Mutations in a minibinder against a muconolactone isomerase domain

Target, a muconolactone isomerase domain-containing protein from Bacteroidota: MINITAVILTLKEDVKLEELADVLKHEQEVIAQWKQAGYIHDMYLREGRKGAVILFNELTELKVTDLVESLPLMPYFKPAEYLNLLK

Starting minibinder: MFDFENLEIGPPIVNAFPNLYTIFYRLRDRKTGEIYRLWVFIYLDENGNYLDDKSTVRSWGIEEKLEDEKDPEAHKEWGLKLGKKALEEYLAQ

Predicted complex (target, then binder):
């Protein structure tokens, strides 16, 4: 039994990602670090550039919240939604 | 806007990049118990000097109270000072 924390990220309505290329680059670097650390079970881009869904491996809710809220793009997202799942 | 005199400042989370450091704080208003979030984006030149004009500060409440972030520039001087302290401590390790 593996605990998975799913995080749903939704961009604020007025955000244009093409204007945030520098921030997005740094966001991608953080994601790459998480992948290298083994934190990421899987990740999906949402249709219509609405945001992303990230599945985290076996991390505490506190750890996942800290990681997610520190993302460079978080100021441009609505508050994240969290789902605790079992695999 | 924050009530700076009644603000509890949580521990920073520092993300390091080649030309950018992001520092994240949770802030708590002691009077209301409300939690705010603060992101400090500190850019450095190739020599390690602060680029304050490029650097930014962003903040908002827990939910969709984005109107409370009416003037991000009002927080900039305070936020950069706070973030620079955290960055300098991070780099000293």
């Amino acid at each position: 039994m593996i605990n998975i924390t799913a995080v749903i990220l939704t961009l604020k309505e007025d955000v244009k990602l093409e204007e945030l290329a520098d921030v997005l680059k740094h966001e991608q670097e953080v994601i790459a670090q998480w992948k290298q650390a083994g934190y990421i079970h899987d990740m999906y881009l949402r249709e219509g550039r609405k945001g992303a869904v990230i599945l985290f491996n076996e991390l505490t809710e506190l750890k996942v919240t800290d990681l997610v809220e520190s993302l460079p793009l978080m100021p441009y997202f609505k508050p994240a939604e969290y789902l605790n799942l079992l695999k | 806007m924050f009530d700076f005199e009644n603000l509890e400042i949580g521990p920073p989370i520092v993300n390091a990049f080649p030309n950018l450091y992001t520092i994240f704080y949770r802030l708590r208003d002691r009077k209301t118990g409300e939690i705010y979030r603060l992101w400090v984006f500190i850019y450095l030149d190739e020599n390690g000097n602060y680029l304050d004009d490029k650097s930014t500060v962003r903040s908002w409440g827990i939910e969709e109270k984005l109107e409370d972030e009416k003037d991000p520039e009002a927080h900039k001087e305070w936020g950069l000072k706070l973030g620079k302290k955290a960055l300098e401590e991070y780099l000293a390790q």

The target's site included a helical stretch from Asp22 to Gln33, another carrying Asp66, Glu69 and Ser70, and a proline-rich run from Pro72 to Pro79. The binder covered it mainly with side chains from its beta strands. All structures and outcomes were computed, not measured. Each design was compared with the reference, the best sequence up to that point, and mutations were kept only when they produced a new reference.

With tyrosine in place of Phe17 and serine in place of Arg26, the binder was predicted to associate less readily than the reference. Phe17 had rested against the target's His26, Glu29, Val30 and Pro72, while Arg26 had formed salt bridges to its Asp66 and Glu69. Serine lacks the charge and reach for those bridges, though no reliable pose emerged to show which mutation mattered.

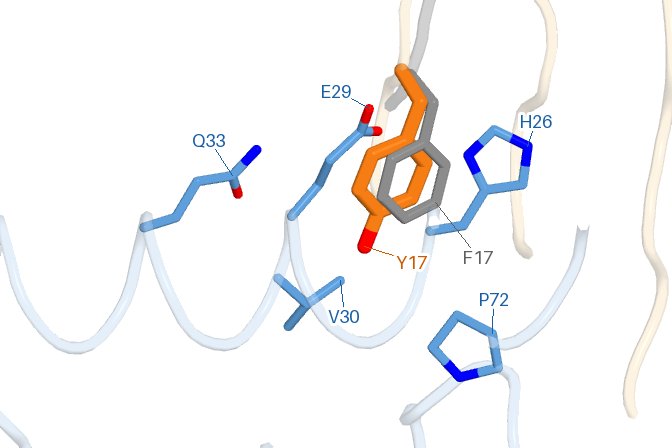
Tyrosine in place of Phe17, overlaid on the reference pose near the target's His26, Glu29, Val30 and Pro72, with the old side chain gray, the new one orange and target residues blue. Dashes in these pictures mark polar contacts in a single prediction; the text follows the consensus of the predictions, so the two can differ.

Histidine in place of Asn19 and isoleucine in place of Trp39 were unfavorable in the prediction. Asn19 had hydrogen-bonded to the target's His26. Trp39 had lain against the target's Met74 and Pro75 and bonded to its Glu69 backbone. The new pose was uncertain, but isoleucine has neither a broad ring nor a side-chain hydrogen-bond donor.

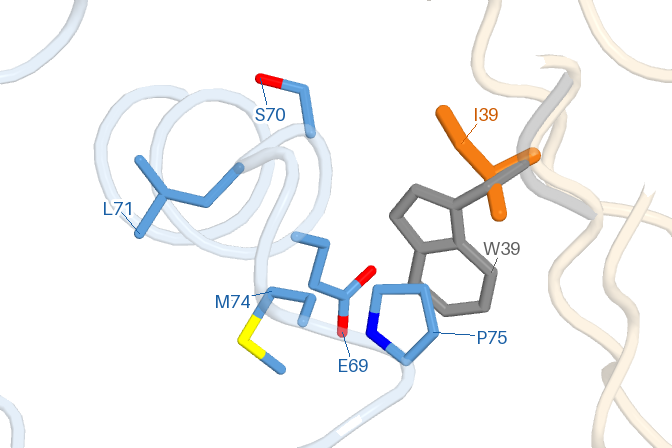
Isoleucine in place of Trp39, overlaid on the reference pose by the target's Glu69, Met74 and Pro75.

Binding with arginine in place of Leu20 and threonine in place of Arg37 was predicted to be weaker. Leu20 had leaned on the target's His26, and Arg37 had formed a salt bridge with its Glu69. The variant could not be placed with confidence; removing another positive partner of the acidic helix was a plausible cost.

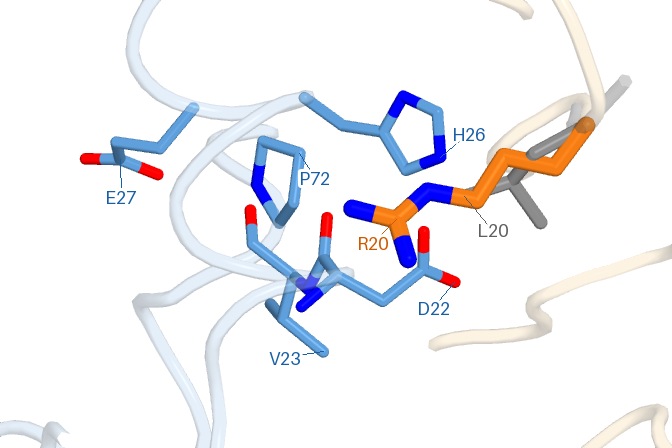
Arginine in place of Leu20, overlaid on the reference pose by the target's Asp22, Val23 and His26.

With arginine in place of Ile13 and glutamine in place of Phe17, the complex was expected to form less readily. Ile13 had sat against the target's Asp66 and Ser70. Both mutations turned nonpolar contact residues into flexible polar ones. Arginine might seem suited to Asp66, yet this pair gave no dependable pose.

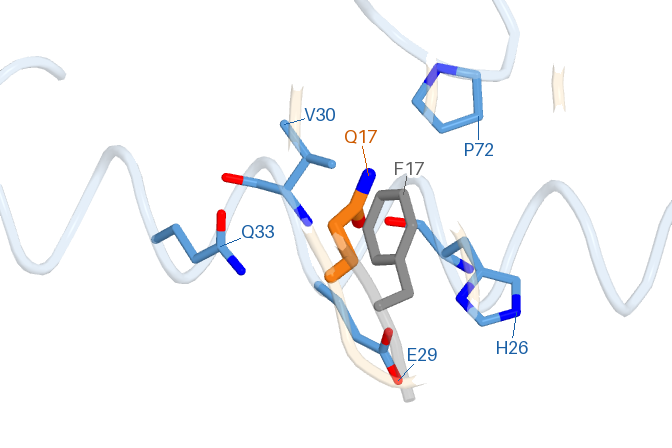
Glutamine in place of Phe17, with the target's His26, Glu29, Val30 and Pro72.

Alanine in place of Arg26 and tryptophan in place of Glu64 greatly worsened predicted binding. Alanine could not maintain the salt bridges to the target's Asp66 and Glu69. Glu64, in a binder loop, had touched the target's Pro79. Tryptophan can stack on proline, but no trustworthy pose supported that here.

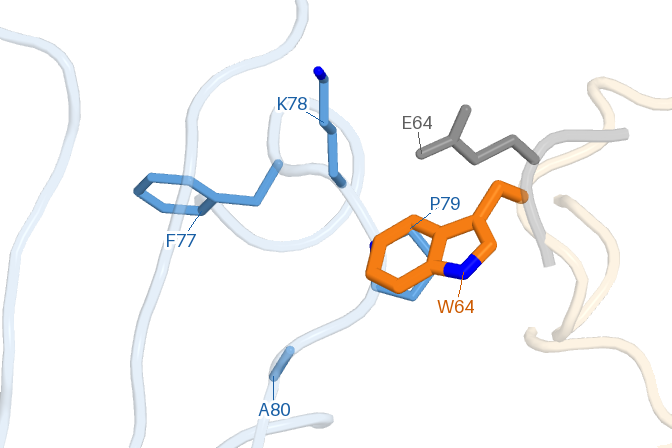
Tryptophan in place of Glu64, overlaid on the reference pose by the target's Lys78 and Pro79.

Carrying tyrosine in place of both Phe17 and Trp60, the binder was predicted to associate less readily than the reference. Trp60, on a strand, had only grazed the target's Met74 and Pro75. The added hydroxyl at position 17 may have fitted poorly near the target's Val30 and Pro72, but the pose was unresolved.

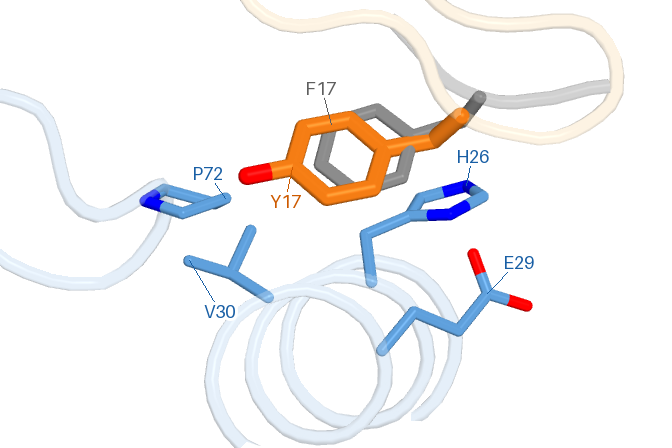
Tyrosine in place of Phe17, overlaid on the reference pose among the target's His26, Glu29, Val30 and Pro72.

Tyrosine in place of both Phe17 and Phe24 was computed to be unfavorable. Phe24 had covered the target's Glu69 and Ser70. Each mutation added only a hydroxyl, which is costly to bury without a partner. That was one possible explanation, as the model settled on no clear arrangement.

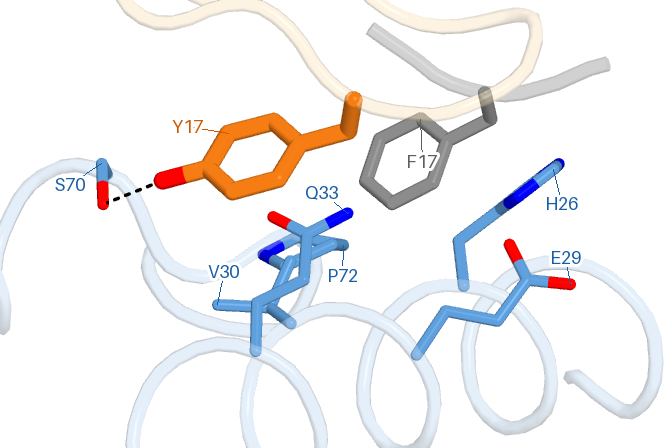
Tyrosine in place of Phe17, with the target's His26, Val30, Ser70 and Pro72.

With valine in place of both Phe41 and Glu64, predicted binding was much weaker. Phe41 had reached from its strand to the target's Pro72 and Pro75, and Glu64 to its Pro79. No convincing pose remained. Flat rings pack well on proline, and short, branched valine may have left a gap at position 41.

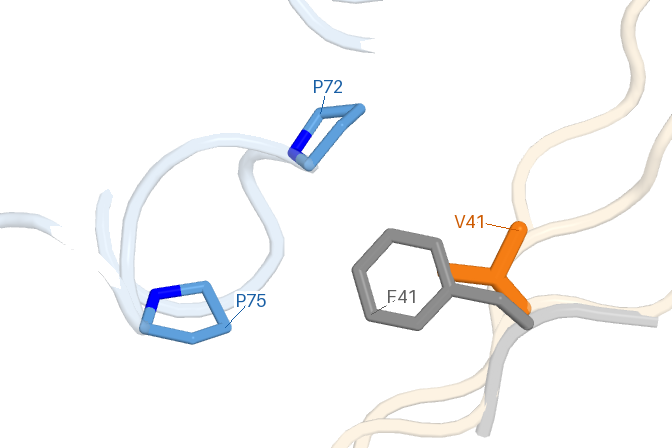
Valine in place of Phe41, overlaid on the reference pose by the target's Pro72 and Pro75.

With histidine in place of Tyr43 and glutamine in place of Glu63, the modelled complex formed less readily. Tyr43 had just brushed the target's Asp22, and Glu63 its Pro79. These marginal contacts did not explain the result, and the variant's placement was doubtful.

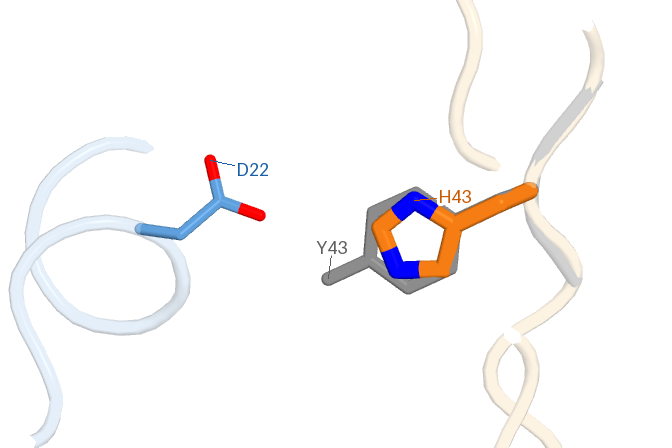
Histidine in place of Tyr43, overlaid on the reference pose by the target's Asp22.

Glutamate in place of Ile35 and histidine in place of Phe41 improved predicted binding, and this design became the reference. Position 35 made no consistent target contact before or after. His41 gave up the target's Pro75 but stayed against its Pro72 and hydrogen-bonded to that residue's backbone. A ring with a donor plausibly suited the spot, although histidine was never tested alone. The gain came despite lost hydrogen bonds from Asn15 to the target's Ser70 side chain and from Asn19 to its His26. Phe17 also left the target's Glu29, and Arg58 approached the target's like-charged Lys12.

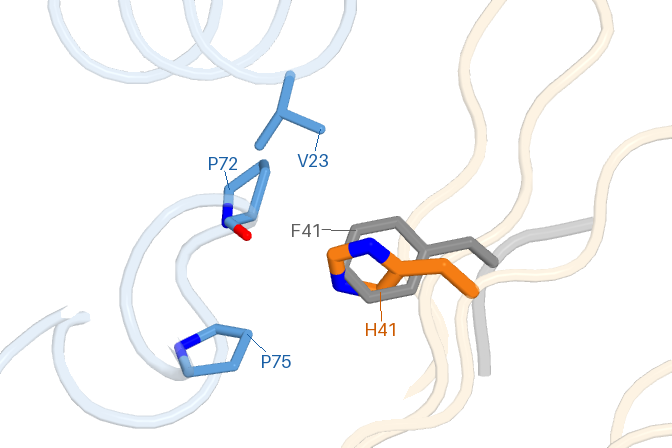
Histidine in place of Phe41, with the target's Val23, Pro72 and Pro75.

Given isoleucine in place of Arg37 and tyrosine in place of Trp39, the binder was predicted to associate far less readily than the new reference. Both original residues had held the target's Glu69, through its charge and its backbone respectively. The pose became unreliable. Isoleucine cannot form a salt bridge, and tyrosine, though aromatic, positions its donor differently from tryptophan.

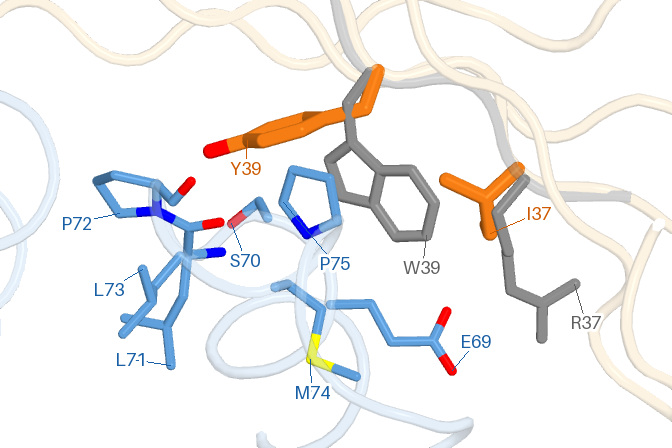
Tyrosine in place of Trp39 and isoleucine in place of Arg37, overlaid on the reference pose by the target's Glu69, Met74 and Pro75.

Isoleucine in place of Arg26 and glutamate in place of Tyr43 were strongly unfavorable in the prediction. The first removed the charge that had paired with the target's Asp66 and Glu69. The second put an acid where tyrosine had skimmed the target's Asp22 and Val23. Lost attraction and added repulsion were both plausible, with no firm pose to separate them.

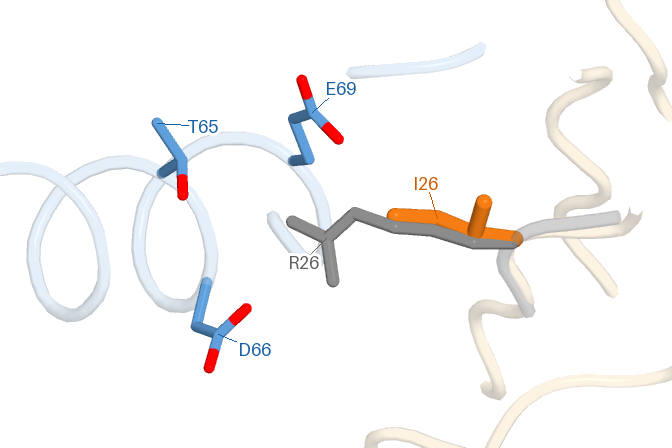
Isoleucine in place of Arg26, overlaid on the reference pose by the target's Thr65, Asp66 and Glu69.

Binding with glutamine in place of Phe17 and arginine in place of Pro18 was predicted to be much weaker. Phe17 had contacted the target's His26, Val30 and Pro72, and Pro18, in the following loop, had lightly touched the same histidine. Two long polar side chains may have been hard to accommodate here, though their positions were uncertain.

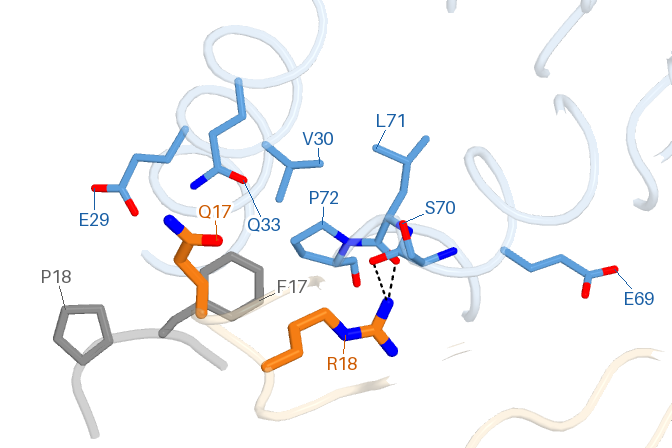
Glutamine in place of Phe17 and arginine in place of Pro18, with the target's Glu29, Val30, Gln33 and Pro72.

With glycine in place of Pro18 and phenylalanine in place of the binder's His75, the complex was predicted to form far more readily, making this the reference. Neither new residue contacted the target consistently, and position 75 lay in the binder's helix. Elsewhere, Tyr43 gained a hydrogen bond to the target's Asp22, while Trp60 settled on its Met74 and bonded to its Phe77 backbone. Asn15 and His41 lost their bonds to the target's backbone, and Leu20 left the target's His26. The effect was presumably indirect, through a freer loop or altered packing within the binder.

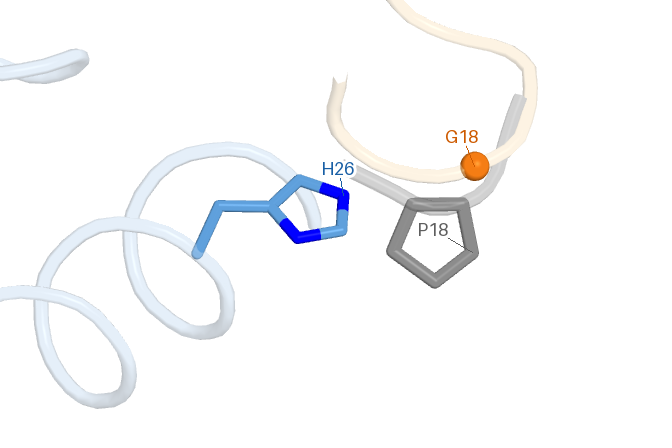
Glycine in place of Pro18, with the target's His26.

Lysine in place of Arg37 and methionine in place of Trp39 sharply worsened predicted binding, and no credible pose was found. Lysine kept the positive charge but not arginine's broad, forked tip for the target's Glu69. Methionine kept a nonpolar surface for the target's Met74 and Pro75 but could not donate to its backbone. Preserving general character at both positions was apparently insufficient.

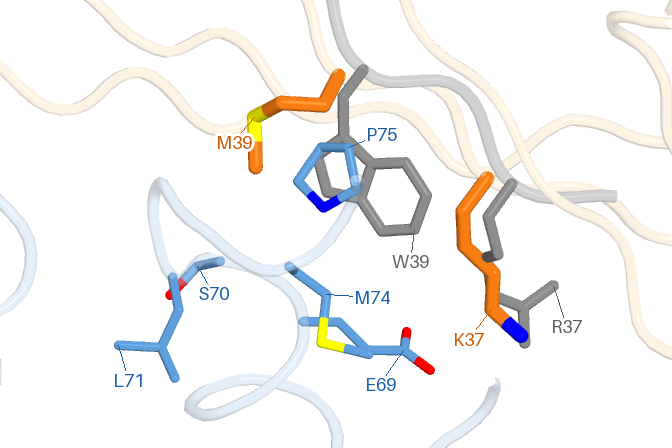
Methionine in place of Trp39 and lysine in place of Arg37, with the target's Glu69, Met74 and Pro75.

With alanine in place of Phe17 and serine in place of Asp68, the binder was predicted to associate more readily than the reference, and both mutations were kept. Position 68, in a loop, had no regular target contact either way. Ala17 touched the target's His26 and Glu29, giving up its Val30 and Pro72. Nearby Asn15 took over Val30 and gained backbone-mediated hydrogen bonds with the target's His26 and Ser70, while Trp60 lost its bond to the target's Phe77. A small side chain may have let the strand sit closer, which the larger tyrosine and glutamine would not have allowed, but alanine's contribution was not isolated.

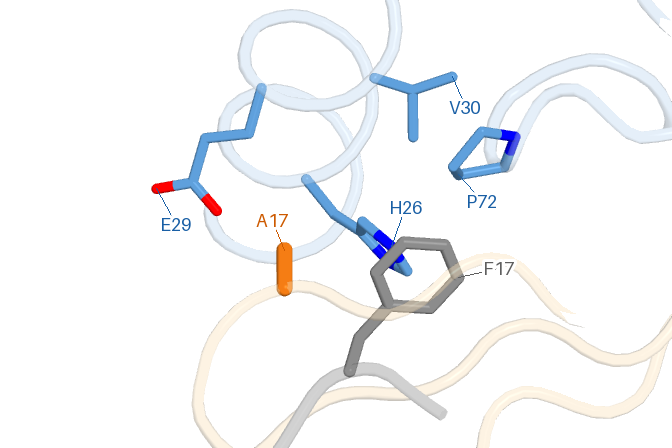
Alanine in place of Phe17, with the target's His26, Glu29, Val30 and Pro72.

This design was the best overall, with a confidently modelled interface and predicted binding far better than at the start. It carried Ala17, Gly18, Glu35, His41, Ser68 and Phe75.

Final minibinder: MFDFENLEIGPPIVNAAGNLYTIFYRLRDRKTGEEYRLWVHIYLDENGNYLDDKSTVRSWGIEEKLESEKDPEAFKEWGLKLGKKALEEYLAQ

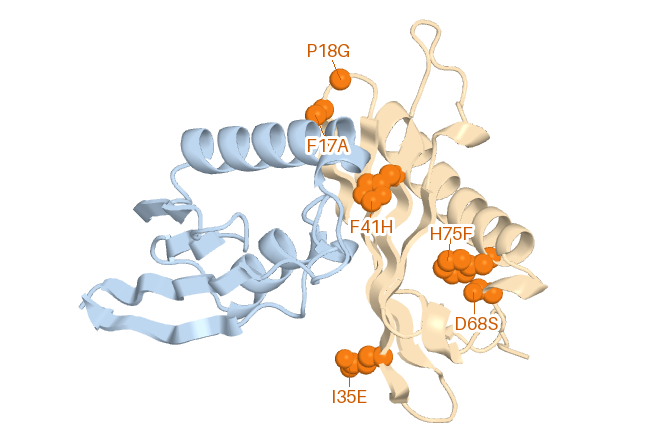
The whole final complex, with the target pale blue, the binder pale orange and side chains that differ from the start as orange spheres.

The predictions favored arginine at binder positions 26 and 37, facing the target's acidic Asp66 and Glu69, with Ile13 and Phe24 packed alongside at its Ser70. Along the proline-rich run they favored rings able to hydrogen-bond to the target's backbone: Trp39 to Glu69, His41 to Pro72 and Trp60 to Pro75, with both tryptophans also covering Met74. Against the target's helix around His26, they favored small residues at 17 and 18, Asn15 and Thr22 for hydrogen bonding, and Leu20 and Tyr43 for packing by its Asp22.

They disfavored replacing Arg26, Arg37 or Trp39, and also designs with tyrosine or glutamine at 17, valine at 41, or replacements of Tyr43 or Glu64. Because every mutation came with a partner, these preferences were firmest for the combinations actually modelled.